# A minibinder wrapped around the chaperone SycN

The binder covered a broad surface of SycN, a type III secretion chaperone from Verrucomicrobiota. Two short strands paired with the target's backbone at separate sites, helices lay against a neighbouring helical face, and a tail reached across the sheet.

Target sequence: MTDEIQTFGENIGIPGLAFNKHGVIHLSIENVGELFFETNENHLLIYLLKDYAHDTDSLLWKALNLSHTTTFDFNRLFNPILTENNFLGFLFRFNKNDLQLPDIYKALDQLKELHDLCKIP

Starting binder, 71 residues: GISVRVYQSPDPDDPSDPGSKRYRPPFPFVLDLSDPENRALADRMFAGKDPDETLAKLLARARKNPIEPLQ

Structure prediction before any mutation:
Amino acid sequence: MTDEIQTFGENIGIPGLAFNKHGVIHLSIENVGELFFETNENHLLIYLLKDYAHDTDSLLWKALNLSHTTTFDFNRLFNPILTENNFLGFLFRFNKNDLQLPDIYKALDQLKELHDLCKIP
Amino acid sequence: GISVRVYQSPDPDDPSDPGSKRYRPPFPFVLDLSDPENRALADRMFAGKDPDETLAKLLARARKNPIEPLQ
């Protein structure tokens, strides 16, 4: 898992990308959002947050509707998430022993797609 | 590939980082509809039964359990 994260960092221009002492990586990605990797002994969480400002409440309904009705055919379940500072997003959970670099890129593509689907009226 | 401007946020516990005292990590609430009680609340909400109150209950449940790795 550490090698995969380090390779991902090199590919996006951040050599030496590593978790802090709380098991968190936070990347602010211009025009995409706030990307987080969060780890413990067994799992890795990848989640993407955006500040939708005044649209957050309506998009929260759409995010819950996506989760309630979606039939995405993944090995992984997605969950809507909301933060104390009212950022909205989606989360994937991985067993970190099974994580490979393509899983990270697929997760990022799917997180972006979920945000785009929320914005469809 | 496409160049992306990316910033790693400062470590809130690193006293050598000048941004650390201003950094506020998120406290995400997971709205996990695979949880049967959360699913029942979502069913009620989308059936239009007291939807604002039902959403508030769902959010209250999520706030009690900020992000935890599932076992």
């Amino acid at each position: 898992m550490t090698d995969e994260i380090q390779t991902f960092g090199e590919n996006i221009g951040i050599p030496g990308l590593a978790f802090n002492k709380h098991g968190v990586i936070h990347l602010s990605i211009e025009n995409v959002g706030e990307l987080f990797f969060e780890t413990n002994e067994n799992h890795l969480l990848i989640y993407l947050l955006k500040d939708y400002a005044h649209d957050t409440d309506s998009l929260l309904w759409k995010a819950l509707n996506l989760s309630h009705t979606t039939t995405f055919d993944f090995n992984r379940l997605f969950n809507p998430i909301l933060t104390e500072n009212n950022f909205l997003g989606f989360l994937f959970r991985f067993n970190k022993n099974d994580l490979q670099l393509p899983d990270i890129y697929k997760a990022l593509d799917q997180l972006k797609e979920l945000h785009d689907l929320c914005k469809i009226p | 590939g496409i160049s992306v401007r990316v910033y790693q946020s400062p470590d809130p516990d690193d006293p050598s980082d000048p941004g650390s005292k201003r950094y506020r990590p998120p406290f995400p609430f997971v709205l996990d509809l695979s949880d049967p009680e959360n699913r029942a609340l979502a069913d009620r909400m989308f059936a239009g039964k007291d939807p604002d109150e039902t959403l508030a209950k769902l959010l209250a449940r999520a706030r009690k359990n900020p992000i935890e790795p599932l076992q």

All structures and outcomes here came from prediction and may not reflect real binding. Each mutant carried swaps in the binder and was compared with the parent, the best design up to that point.

## The paired strands and the tail

With glycine in place of Val4, the parent was predicted to be outperformed as a binder. The valine had only grazed target Ile29, and the glycine hardly reached Glu30. Nearby, binder Gly1 gained a hydrogen bond to target Lys112 and binder Ile2 settled against Phe8, so a more flexible backbone may have helped the N-terminus lie down. This mutant became the parent.

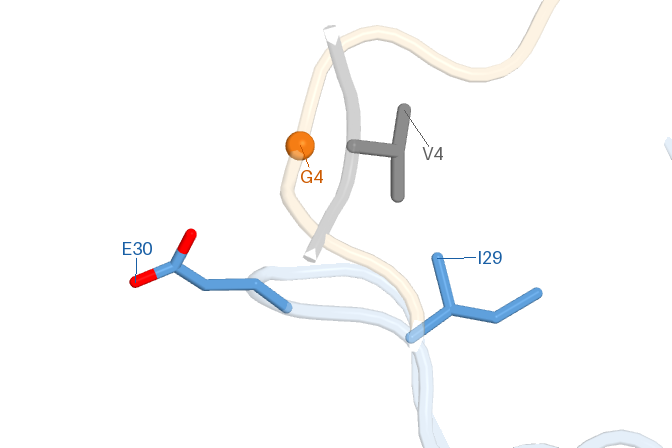
Glycine in place of Val4 near target Ile29 and Glu30, with the old side chain gray, the new residue orange and the target's residues blue. The close-ups each come from a single predicted structure, whose polar contacts are dashed; a bond that most other predictions lack is treated as absent in the text.

With phenylalanine in place of Val6, serine in place of Ala42 and phenylalanine in place of Leu70, the binder was expected to hold much less tightly. No reliable complex emerged. Val6 had nestled among target Ile14, Leu27 and Ile29, where a ring might not fit, but the other swaps could also have been responsible.

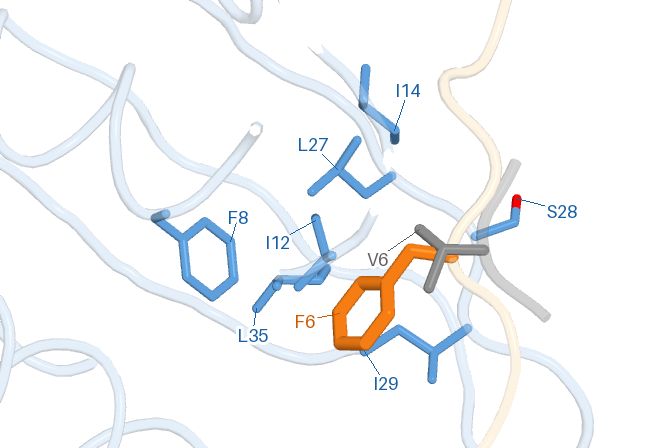
Phenylalanine in place of Val6, with target Phe8, Ile12, Ile14, Leu27 and Ile29.

Valine in place of Pro28, together with tyrosine in place of Leu70, improved predicted binding. The valine kept proline's contacts with target Tyr47 and Ile81, and its branched side chain generally suits a strand. Whereas Leu70 had rested on target Asn40, the tyrosine lay against His22 and Val24 and hydrogen-bonded to Asn20. Either swap could have supplied the gain, and both were kept.

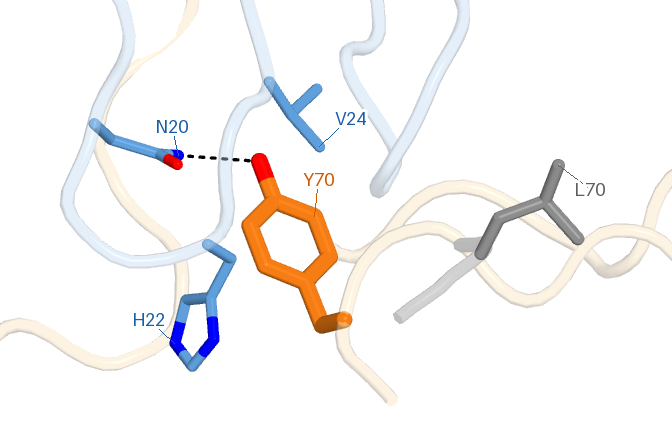
Tyrosine in place of Leu70 beside target Asn20, His22 and Val24, with the old binder laid onto the new pose.

Isoleucine in place of Ser9 left the parent by far the better binder in the prediction. The backbone pairing with target His26 survived and the isoleucine also touched Ser28, but the serine's side-chain hydrogen bond to His26 was gone. That loss may have mattered in this parent, although contacts also shifted elsewhere.

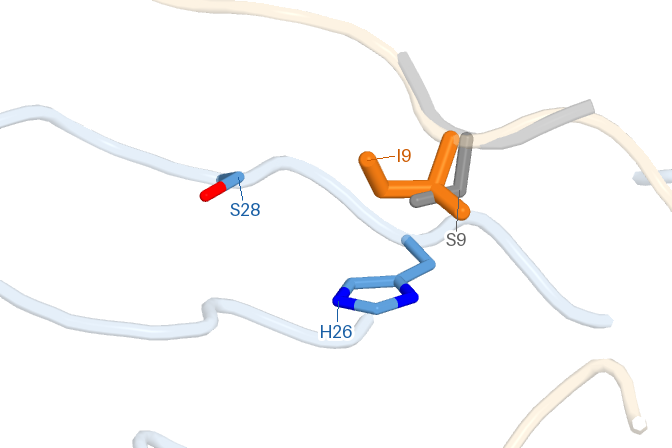
Isoleucine in place of Ser9, beside target His26 and Ser28.

With methionine in place of Gln8 and tryptophan in place of Tyr70, the mutant was expected to bind about as tightly as the parent. Methionine added target Ile14 to the existing Leu27 contact, while tryptophan stayed on His22 and Val24 without the bond to Asn20. A gain and a loss may have cancelled, and neither swap was retained.

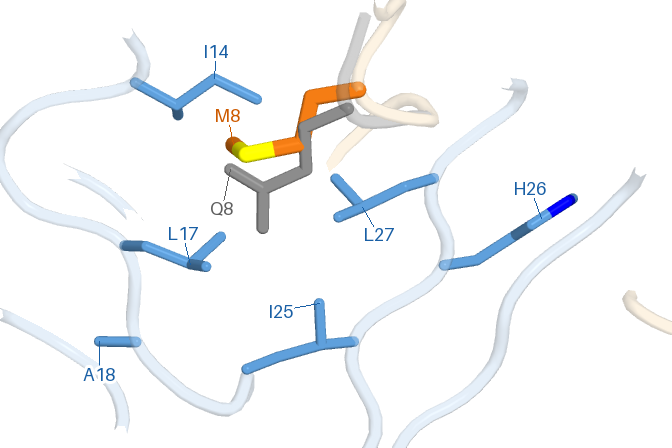
Methionine in place of Gln8, with target Ile14, Leu17 and Leu27.

Lysine in place of Arg5, threonine in place of Pro26 and lysine in place of Phe46 severely impaired predicted binding. The binder could no longer be placed with confidence. Arg5 had lain along target Glu30, and Pro26 against Thr83 and Asn85. My main suspect was the charge replacing Phe46, whose ring had covered target Trp61, Leu64, Asn65 and His68, but that swap was never tested alone.

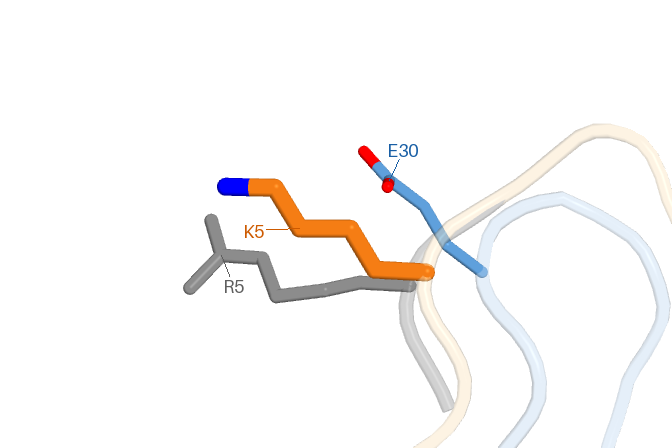
Lysine in place of Arg5, beside target Glu30.

## The helical face and its surroundings

A mutant with isoleucine in place of Ser9, phenylalanine in place of Leu31 and alanine in place of Thr54 was predicted to outperform the parent. Leu31 had touched target Leu64 and Pro80. The larger ring also reached Leu60 and Ile81, while keeping the backbone pairing with Pro80. Position 54 made no lasting contact with either side chain, and Ile9 again traded the side-chain bond to target His26 for contact with Ser28. Since Ile9 alone had fared badly, fuller hydrophobic packing at position 31 was the likeliest explanation. All three swaps went into the new parent.

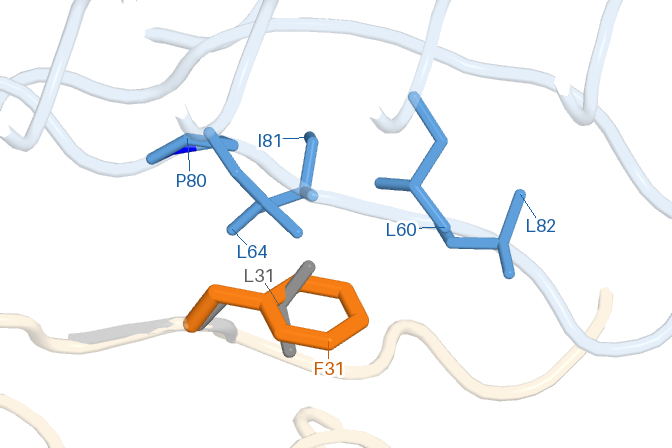
Phenylalanine in place of Leu31, among target Leu60, Leu64, Pro80, Ile81 and Leu82.

With arginine in place of Leu58, modelled binding became much weaker. Neither residue made steady contact with the target, yet the binder shifted, and its Asp11 and Asp13 lost polar links to target Lys21 and His22. The leucine may have been supporting the binder's own helical packing, a job poorly suited to a charged side chain.

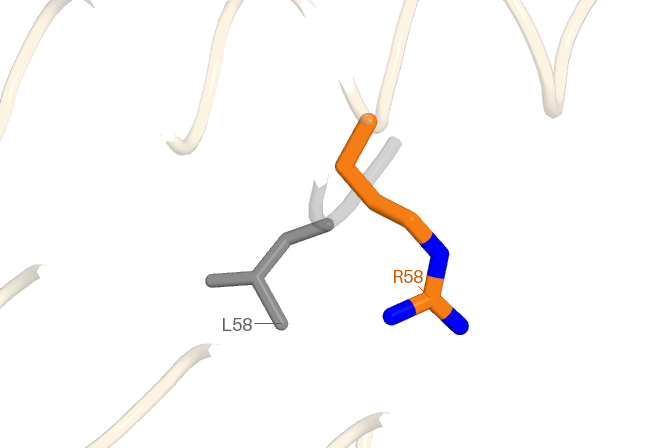
Arginine in place of Leu58, with the old binder laid onto the new pose and no target residue close enough to draw.

Leucine in place of Tyr7, aspartate in place of Pro15 and leucine in place of Pro26 made little difference to predicted binding, so the parent stayed. Leu7 lost tyrosine's contacts with target Glu30 but preserved the backbone pairing with Ser28. Position 15 gave up a glancing contact with target Lys21, and Leu26 kept Asn85 while losing Thr83. None of the lost contacts appeared essential.

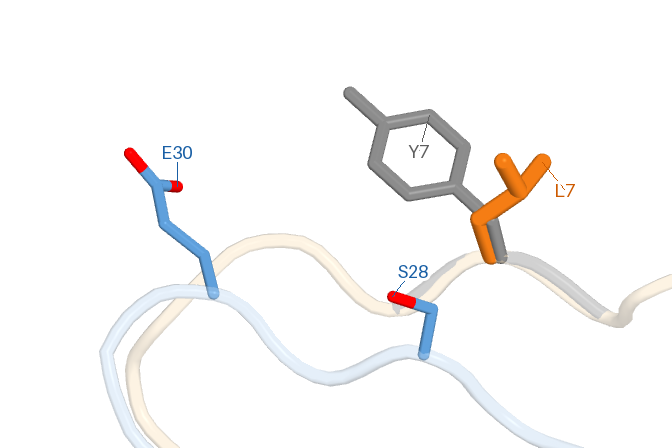
Leucine in place of Tyr7, beside target Ser28 and Glu30.

Against valine in place of Leu55 and phenylalanine in place of Tyr70, the parent remained much the better predicted binder. Leu55 had only skimmed the helical face, and the valine rested on target Trp61. The ring at position 70 left target His22 and Val24 for a patch including Glu38, Asn40 and Leu45. Losing the hydroxyl may have favoured that move, but valine is also a poorer helix former, and the two effects could not be separated.

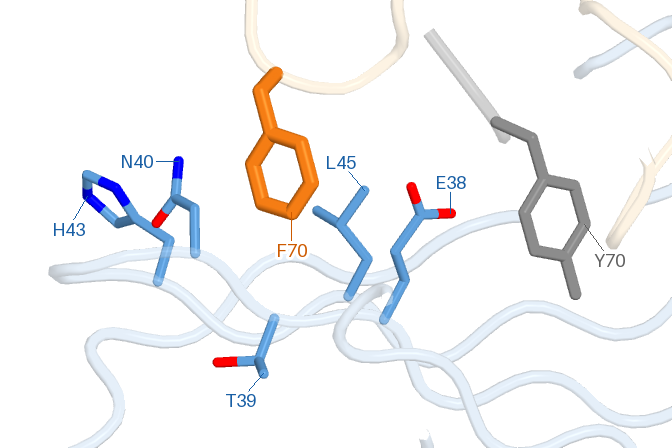
Phenylalanine in place of Tyr70 near target Glu38, Thr39, Asn40, His43 and Leu45, with the old binder laid onto the new pose.

With leucine in place of Phe31, restoring the original residue, the binder was expected to hold far less tightly. Leucine kept target Leu64 and Pro80 and added a backbone hydrogen bond to Asn79, but no longer reached Leu60 or Ile81. This single reversal showed that the ring mattered in this parent, probably because it filled the hydrophobic space between the target's helix and strand.

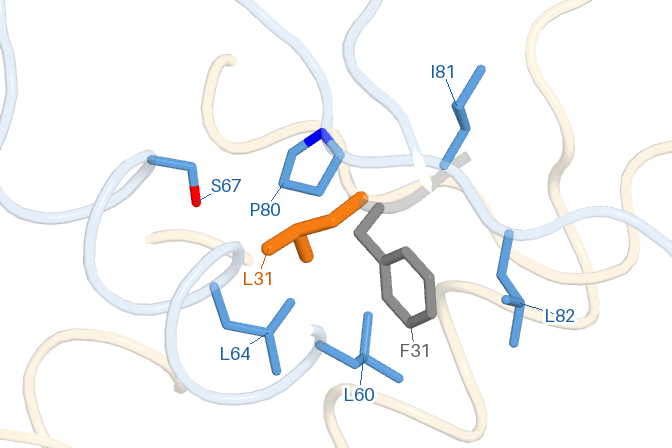
Leucine in place of Phe31, with target Leu60, Leu64, Pro80 and Ile81.

## The strand edges and the His68 rim

Glutamate in place of Arg5 left predicted binding essentially unchanged and was not adopted. Despite reversing the charge beside target Glu30, it kept the backbone pairing and packing there, although binder Tyr7 lost hold of Glu30. Position 5 seemed to work mainly through its backbone.

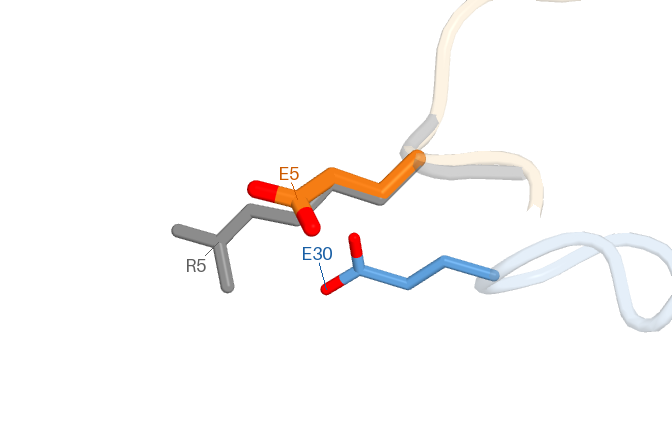
Glutamate in place of Arg5, beside target Glu30.

Methionine in place of Val28 left the parent the better predicted binder. It still touched target Tyr47, but both it and binder Phe31 lost Ile81. Proline and valine had each reached both target residues, suggesting that this site suited a compact side chain better than a long one.

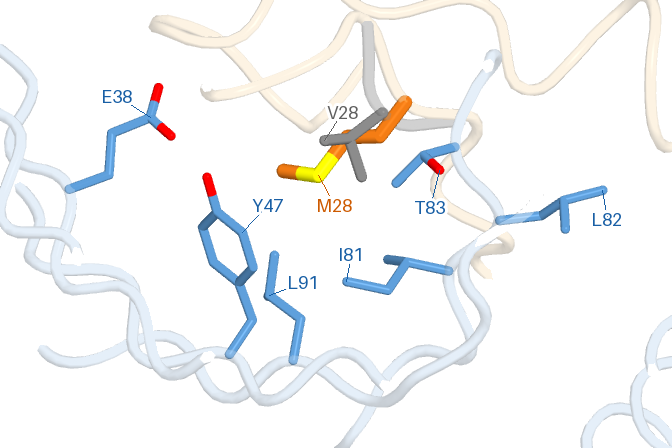
Methionine in place of Val28, with target Tyr47, Ile81, Thr83 and Leu91.

With valine in place of Pro26, lysine in place of Met45 and aspartate in place of Ile67, computed binding was much weaker. Val26 exchanged packing on target Thr83 and Asn85 for a backbone bond to Glu84. Lys45 kept target Trp61 but lost Leu64, and Asp67 abandoned Leu45. Putting charges on two hydrophobic contacts was a plausible cause, though no single swap could be blamed.

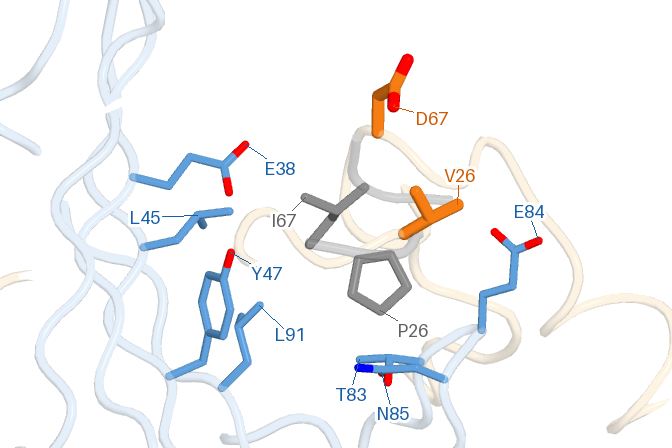
Valine in place of Pro26 and aspartate in place of Ile67, with target Leu45, Tyr47, Thr83, Glu84 and Asn85.

Tyrosine in place of Arg39 had no clear effect on predicted binding, and the parent was retained. The ring stayed on target His68 and reached Phe72, perhaps offsetting the loss of arginine's hydrogen bond to the His68 backbone.

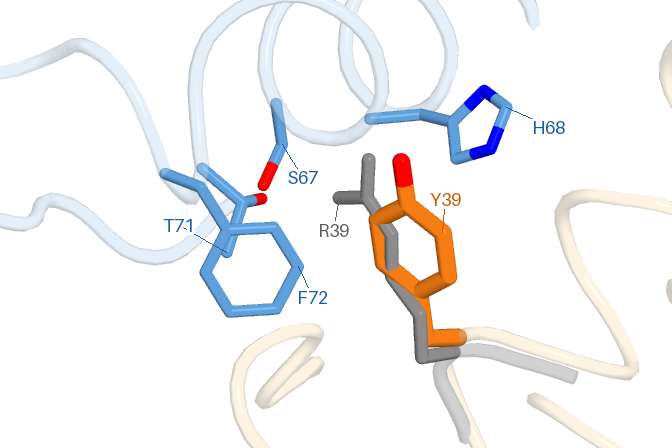
Tyrosine in place of Arg39, beside target His68 and Phe72.

With tryptophan in place of Val30 and leucine in place of Asp43, the mutant was predicted to fall far short of the parent. The bulky indole kept target Asn79 but lost Ile81, and leucine replaced a hydrogen bond to target His68 with simple packing. Either loss could have contributed.

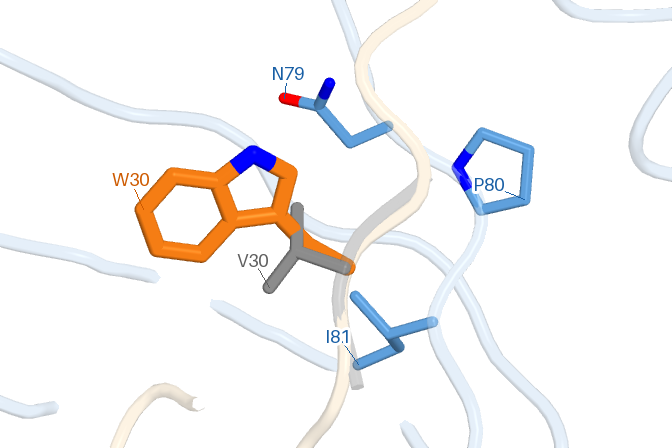
Tryptophan in place of Val30, beside target Asn79, Pro80 and Ile81.

## What SycN asks of a binder

The best design carried Gly4, Ile9, Val28, Phe31, Ala54 and Tyr70. It formed a confidently modelled complex and was predicted to bind far better than the starting design.

Final binder: GISGRVYQIPDPDDPSDPGSKRYRPPFVFVFDLSDPENRALADRMFAGKDPDEALAKLLARARKNPIEPYQ

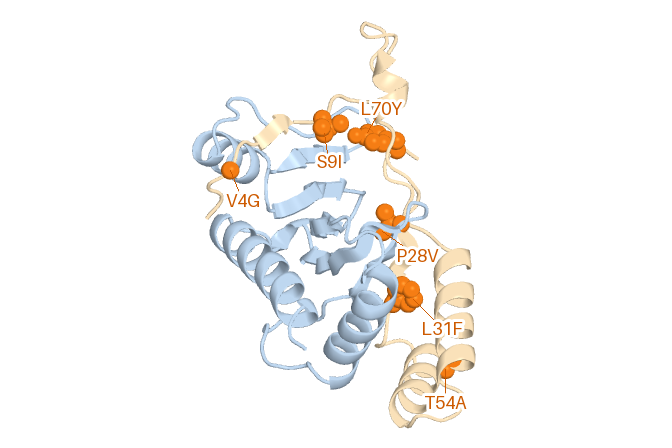
The whole final complex, with the target pale blue, the binder pale orange and the side chains that differ from the start as orange spheres.

The predictions favoured backbone pairing along both target edges, His26 to Glu30 and Pro80 to Glu84. The clearest side-chain preferences were phenylalanine at binder position 31, reaching target Leu60 and Ile81, and a compact residue at 28, against Tyr47 and Ile81. Leucine was favoured over arginine at 58, despite making no steady target contact.

On less direct evidence, they favoured small hydrophobic residues at binder positions 6 and 30, nonpolar Met45 and Phe46 over target Trp61 and Leu64, Ile67 on target Leu45, Asp43 bonded to target His68, and tyrosine or tryptophan at 70. Glycine suited position 4, positions 5, 7 and 39 tolerated change, and isoleucine at 9 fared well only alongside Phe31. The changes to avoid were charges on hydrophobic contacts and oversized side chains that gave up the packing on target Ile81.